# Side-chain preferences of a minibinder against a 4'-phosphopantetheinyl transferase domain

The target is a 4'-phosphopantetheinyl transferase domain-containing protein from *Cafeteria roenbergensis*.

Target sequence: MIGGAVRSIGADVCHSGRVMRVWRRYGRRFETRSLHPNEVAALRSLEREGADEDRIATFLGGRWAAKEAVYKAVGGYRLLFPEIEVVAAAAAASDEVVRMPQPLVTLPLSGFGPRIKLHGASLAAAEAMGVKKVLLSLSHDASTIFAVAAALEAHGRS

Starting minibinder: DDELDRLLNLLFQEAYERGKDNDEAAFDARIEVWFAYDDIVEDDDLSDEEKAAALMELLEEIRRQARR

Folding the sequences together gives this model.
Amino acid sequence: MIGGAVRSIGADVCHSGRVMRVWRRYGRRFETRSLHPNEVAALRSLEREGADEDRIATFLGGRWAAKEAVYKAVGGYRLLFPEIEVVAAAAAASDEVVRMPQPLVTLPLSGFGPRIKLHGASLAAAEAMGVKKVLLSLSHDASTIFAVAAALEAHGRS
Amino acid sequence: DDELDRLLNLLFQEAYERGKDNDEAAFDARIEVWFAYDDIVEDDDLSDEEKAAALMELLEEIRRQARR
């Protein structure tokens, strides 16, 4: 059970084919509007590795669903998608946990799963609303991706 | 530049309200707003004043649609 107080929860269902069609149409314009630079770098790495369209679609759809869920959980106030970074378990363990063998897109157990990192004005906005941390869970079946985000408040006696 | 970011964020919020009970509609609304915004601000044939006016019209149209 989570020990902190849950302020609110957001969820999103995303069909990855839909995101893929937008990405093919708008290319970098879509990437700039929807992705943090680290996520763009991860996308370029996937392309360099020869990832097929399904893997790219799952990556983009997962990022979309996660950011929308976070937007809903925090309340959407001044949040920008590029400032909502989804840090994959493998990416989060990059320099310090290079021995992690798990696939990047596997839905992990709690504590090993993707994390949310807020940046810039979006971080400031979330803090101003009393949000201490945002938890994330992703799941997918075929091309359907489901995300749930929980905004935990910094509620205390301090 | 801070004002443009603020206006973009307001456009996103209003478009989201239009589709908040339907994730597919919310997706479509964000895509429409993002690229309508970009098409205006990247149009070299528009003056800064014309860009600002077009963005305000976009915001008003989205707000009108959200109240339906």

The structures and effects on binding described here all come from computation, and none has been measured experimentally.

## The first helix and the middle of the second

The first design mutates tyrosine 16 to phenylalanine and ranks lower than its parent, the starting sequence. Either ring, projecting from the binder's first helix, lies against the target's Tyr71 and Lys72. Only a hydroxyl is removed, and the binder even gains contacts through Phe12 and Arg30, so the contacts do not explain the decline.

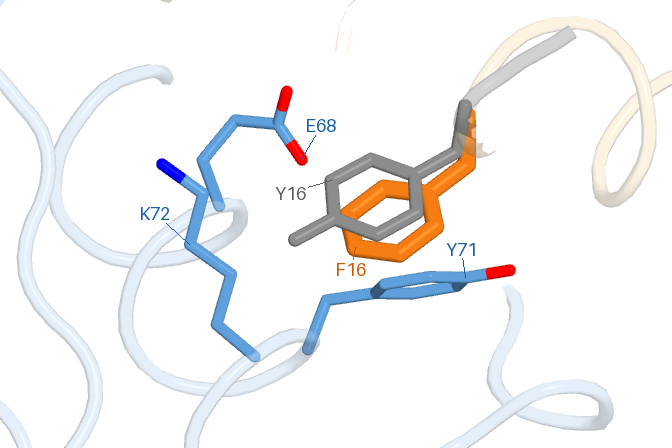
Tyrosine 16 to phenylalanine beside target Glu68, Tyr71 and Lys72, with the old side chain gray, the new one orange and the target's residues blue. Throughout, dashed lines are the polar contacts of just the one model drawn; the text counts only contacts that most of the models share.

Changing asparagine 9 to methionine together with isoleucine 31 to arginine is predicted to be very harmful. The variant cannot be placed reliably on the target. In the parent, Asn9 touches the target's loop residue Arg78, while Ile31, on the second helix, nestles among the target's Val22, Phe30 and Trp64. Burying a charge there is probably costly, although the two mutations cannot be judged separately.

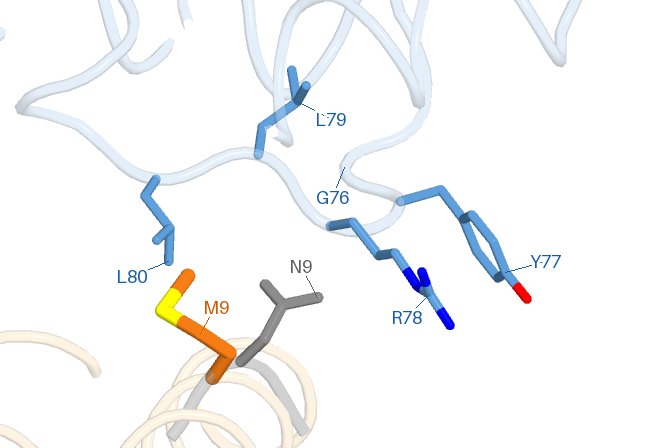
Asparagine 9 to methionine, overlaid on the parent's pose, with target residues Gly76 to Leu80.

With phenylalanine 27 mutated to valine, the design scores far below the parent. The original ring covers the target's Arg18, Val19, Val22 and Trp64, and without it no dependable binding mode emerges. Valine is also hydrophobic, but presumably too short to fill this space.

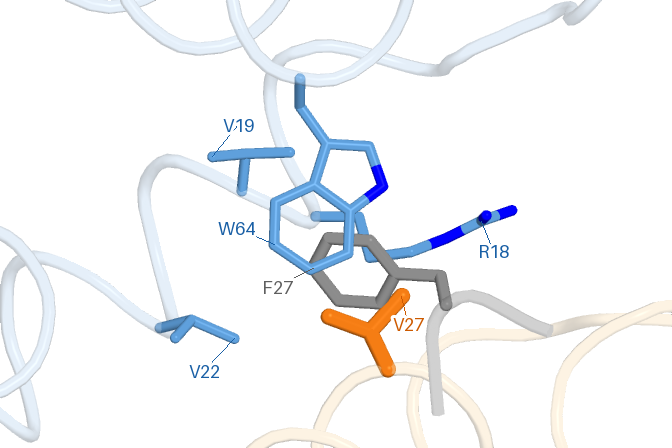
Phenylalanine 27 to valine, with target Arg18, Val19, Val22 and Trp64.

The next design combines tyrosine 16 to aspartate with glutamate 24 to arginine and ranks much lower. Its position on the target is uncertain. One mutation removes the ring beside the target's Tyr71 and Lys72, and the other replaces a salt bridge to the target's Arg18 with a potential repulsion. Either could be responsible.

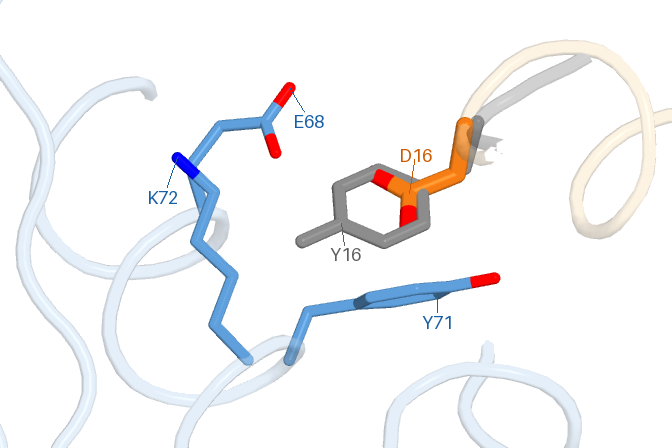
Tyrosine 16 to aspartate, with target Glu68, Tyr71 and Lys72.

## Around target Tyr71, Tyr26 and Glu68

Mutating phenylalanine 12 to methionine is predicted to be harmless, though it brings no gain, and the starting sequence remains the parent. Phe12, on the first helix, only grazes the target's Leu80, and methionine just brushes the target's Tyr71. Neither hydrophobic side chain appears to contribute much here.

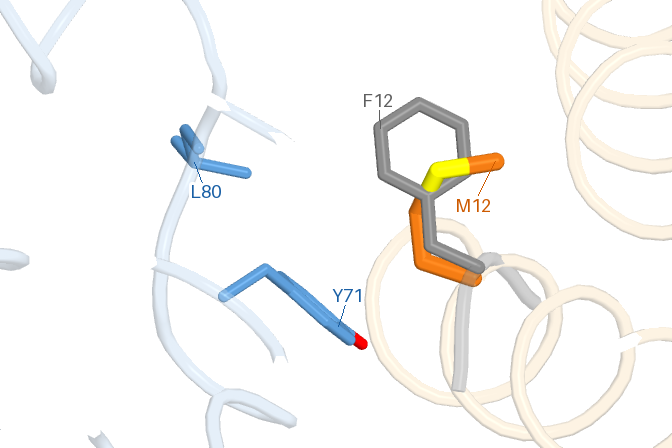
Phenylalanine 12 to methionine, with target Tyr71 and Leu80.

The mutation of phenylalanine 35 to glutamine scores below the parent. Phe35, on the second helix, rests against the target's Tyr26, Arg29 and Phe30, whereas glutamine retains only Tyr26, to which it forms a hydrogen bond. The binder's neighbouring Trp34 also loses touch with the target's Phe81. The new bond apparently does not repay the loss of nonpolar contact.

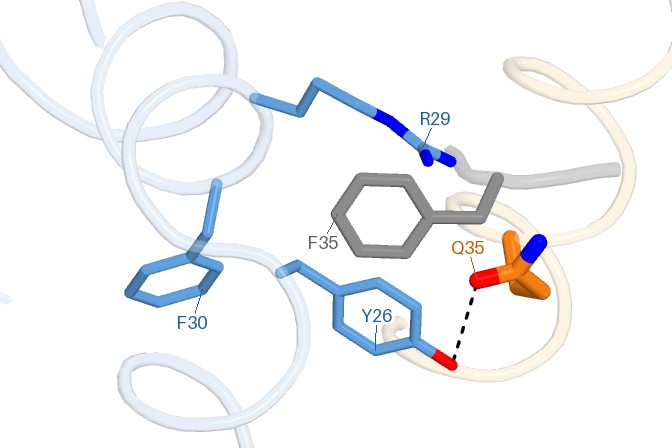
Phenylalanine 35 to glutamine, with target Tyr26, Arg29 and Phe30.

A design carrying alanine 26 to leucine ranks much higher and becomes the parent. From the second helix, alanine hardly reaches the target's Glu68, but leucine sits firmly against it. The binder's Phe12 also settles onto the target's Tyr71 and Phe81, while two residues on the second helix, Arg30 and Trp34, give up some aromatic contact. Leucine probably fills a gap, since even a charged residue like glutamate offers methylene groups to rest on.

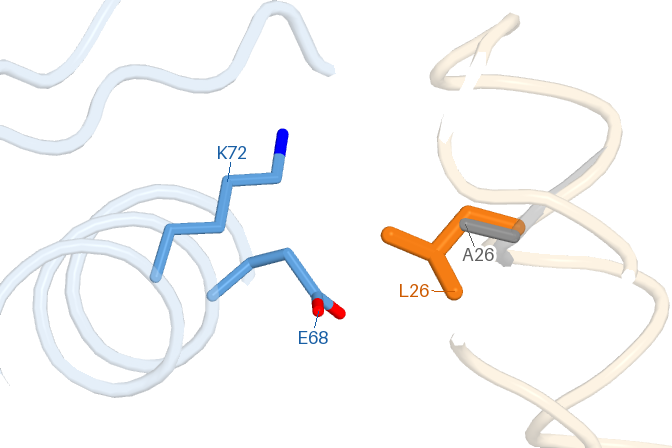
Alanine 26 to leucine, with target Glu68 and Lys72.

Together, aspartate 5 to arginine and phenylalanine 35 to methionine are predicted to be helpful, and both are carried forward. Asp5 has no lasting contact, whereas arginine reaches from the first helix to form a salt bridge with the target's Glu83, bond to the backbone of its Arg78 and lie along its Leu80 and Ala121. Met35 loses the target's Phe30 but keeps Tyr26 and Arg29, making a backbone hydrogen bond to the latter. The binder's Glu17 also gains a hydrogen bond to the target's Tyr77. The arginine's contacts are suggestive, but neither mutation is tested alone.

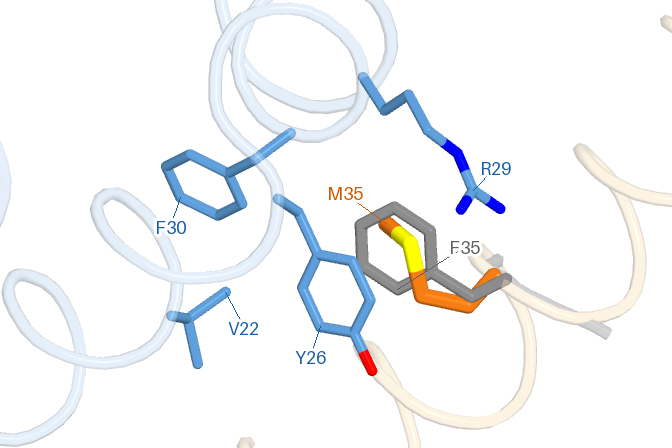
Phenylalanine 35 to methionine, with target Val22, Tyr26, Arg29 and Phe30.

## The aromatic and aliphatic contacts

Pairing tyrosine 16 to methionine with aspartate 38 to glutamine drops the design far below the new parent. No trustworthy complex is obtained. In the parent, Tyr16 contacts the target's Tyr71, Lys72 and Tyr77, and Asp38, on the second helix, forms salt bridges with the target's Arg29 and Arg33. A ring and a complementary charge disappear at once, so the cause is ambiguous.

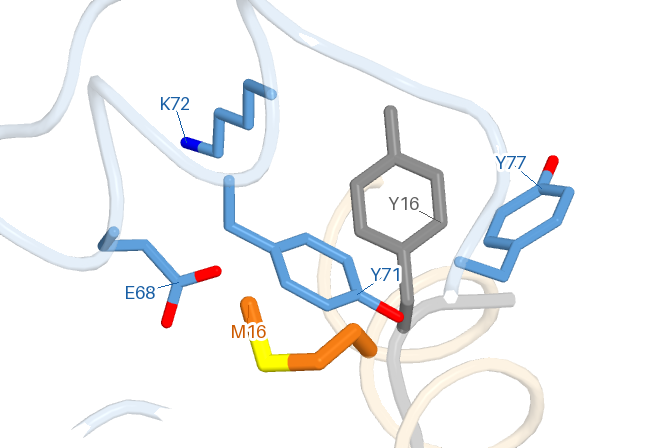
Tyrosine 16 to methionine, superimposed on the parent's pose, with target Glu68, Tyr71, Lys72 and Tyr77.

Phenylalanine 27 to arginine is predicted to be severely harmful. As with valine, the model finds no convincing placement. Arginine has length, but it would bring a positive charge beside the target's Arg18 and into the hydrophobic patch of Val19, Val22 and Trp64. Taken together, these substitutions suggest a need for both bulk and nonpolar character.

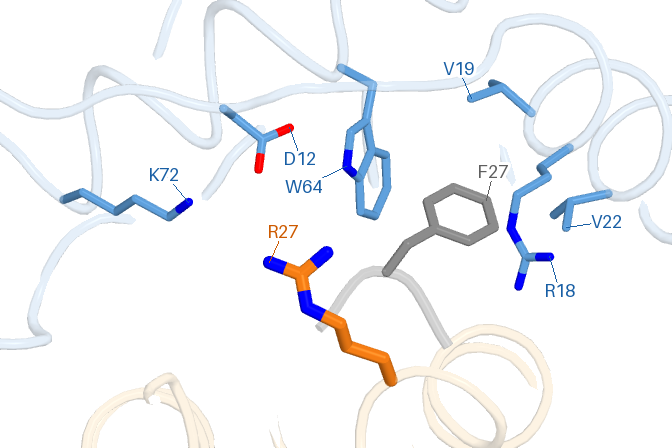
Phenylalanine 27 to arginine, overlaid on the parent's pose, with target Asp12, Arg18, Val19, Val22, Trp64 and Lys72.

Tyrosine 16 to phenylalanine, applied to the current parent, ranks about level with it and is not retained. The ring keeps its contacts with the target's Tyr71, Lys72 and Tyr77. The hydroxyl therefore seems dispensable here, although removing it from the starting sequence was unfavorable. A mutation's predicted effect can depend on the rest of the binder.

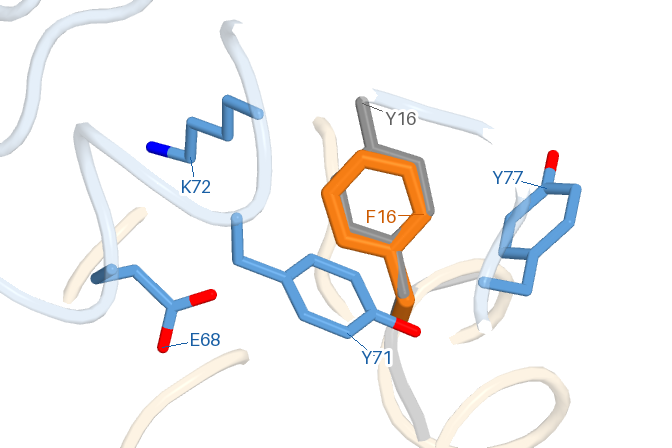
Tyrosine 16 to phenylalanine, with target Glu68, Tyr71, Lys72 and Tyr77.

When tyrosine 16 to isoleucine accompanies isoleucine 31 to phenylalanine, the design ranks far lower. Its binding mode is unresolved. Isoleucine lacks the flat face that Tyr16 presents to the target, and phenylalanine may crowd the space between the target's Val22, Phe30 and Trp64. Both preserve hydrophobicity, which suggests that shape matters at one or both positions.

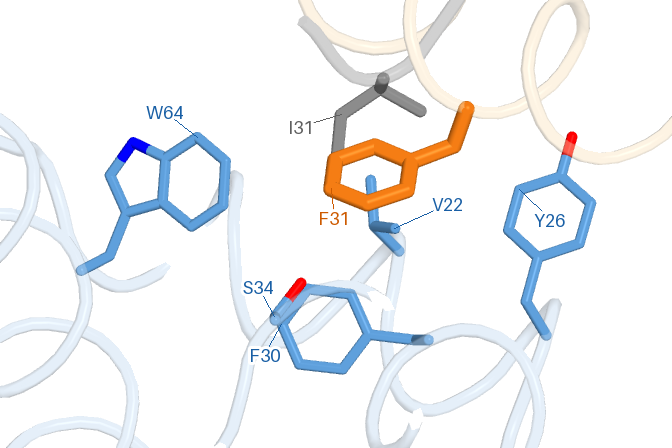
Isoleucine 31 to phenylalanine, with target Val22, Tyr26, Phe30, Ser34 and Trp64.

## Along the second helix and beside the target loop

Mutating aspartate 23 to isoleucine is predicted to be harmful. Asp23, early in the second helix, lies close to the like charge of the target's Asp12, but it also bonds to the backbone of the target's Val13 and forms a salt bridge with its Lys72. Isoleucine merely touches the target's Val13 and His15. The lost polar interactions seem to outweigh any relief from repulsion.

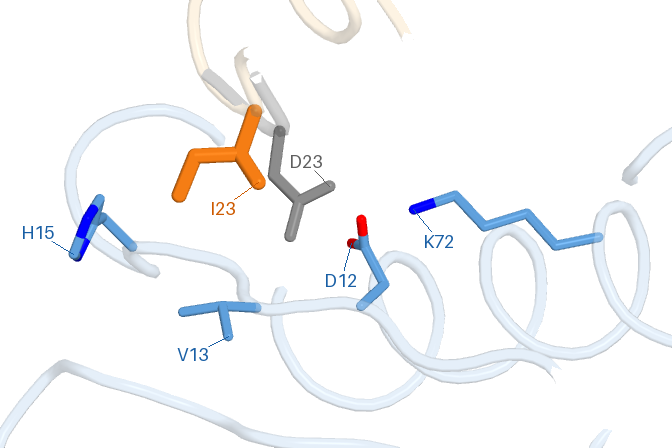
Aspartate 23 to isoleucine, with target Asp12, Val13, His15 and Lys72.

A design with methionine 35 to tryptophan scores on a par with the parent, so methionine stays. Tryptophan keeps contact with the target's Tyr26 and Arg29, recovers Phe30, and hydrogen bonds to Tyr26 in place of the backbone bond to Arg29. The site appears to accept large, mostly nonpolar side chains of varied shape.

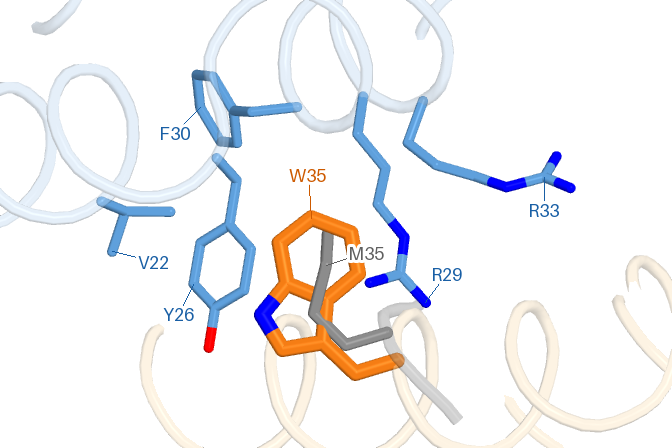
Methionine 35 to tryptophan, with target Val22, Tyr26, Arg29, Phe30 and Arg33.

With leucine 26 mutated to tyrosine, the design ranks much lower. The tyrosine touches the target's Glu68 and even hydrogen bonds to it. However, the binder's Phe12 slips from the target's Tyr71 and Phe81 toward Leu80, and its Asp23 loses contact with the target's Asp12. The ring may be too large for a space that leucine fills, disturbing the fit elsewhere.

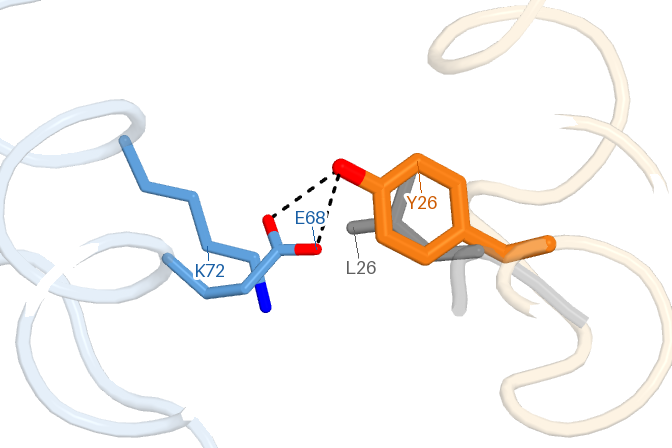
Leucine 26 to tyrosine, with target Glu68 and Lys72.

Phenylalanine 12 to glutamine scores above the parent and is kept. It exchanges the ring's contacts with the target's Tyr71 and Phe81 for a hydrogen bond to the backbone of the target's Leu79. An amide can satisfy a loop's backbone group as neither phenylalanine nor methionine can, which plausibly explains the gain.

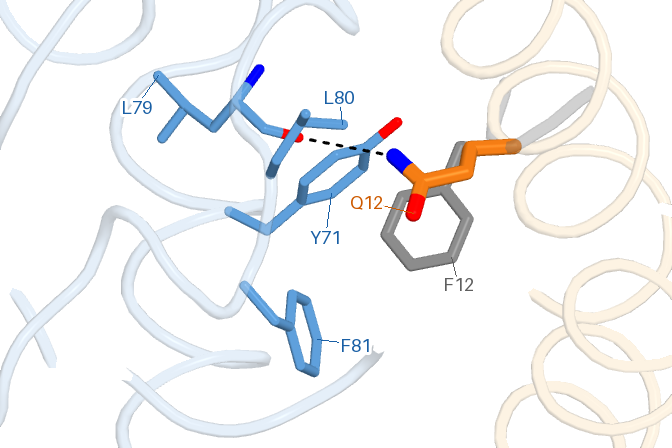
Phenylalanine 12 to glutamine, with target Tyr71, Leu79, Leu80 and Phe81.

## What the target wants from a binder

The best design carries Arg5, Gln12, Leu26 and Met35. It ranks far higher than the starting sequence, and its interface is predicted with confidence.

Final sequence: DDELRRLLNLLQQEAYERGKDNDEALFDARIEVWMAYDDIVEDDDLSDEEKAAALMELLEEIRRQARR

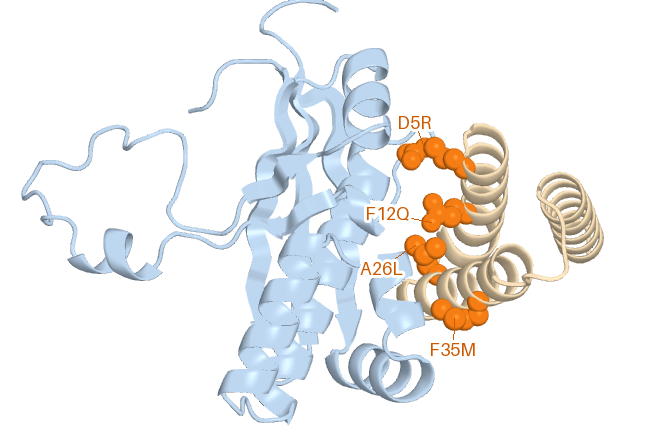
The final complex, with the target pale blue, the binder pale orange and side chains that differ from the start as orange spheres.

The predictions favor a hydrophobic core on the binder's second helix, with phenylalanine at 27, leucine at 26 and a large, mostly nonpolar residue at 35. Binder Ile31 and Trp34 complete this surface around the target's Trp64, although the former is changed only alongside other mutations and the latter is untested. On the first helix, they favor glutamine at 12 to meet the target's loop backbone and an aromatic ring at 16, where tyrosine is the safer choice. Every nonaromatic replacement at 16 fares poorly, but always with a second mutation present.

Around this core, the models favor complementary charges. Binder Asp23 pairs with the target's Lys72, and Arg5 and Arg30 with its Glu83 and Glu68, respectively. Binder Glu24 and Asp28 face the target's Arg18, while Asp38 and Asp39 meet the basic patch of Arg29 and Arg33. Of these, only Asp23 is tested alone.

The predictions argue against a small or charged residue at binder position 27, a ring as large as tyrosine at 26, glutamine at 35 and a nonpolar replacement at 23. A new hydrogen bond appears to help beside the target's loop, but not where it disturbs the fit of the second helix.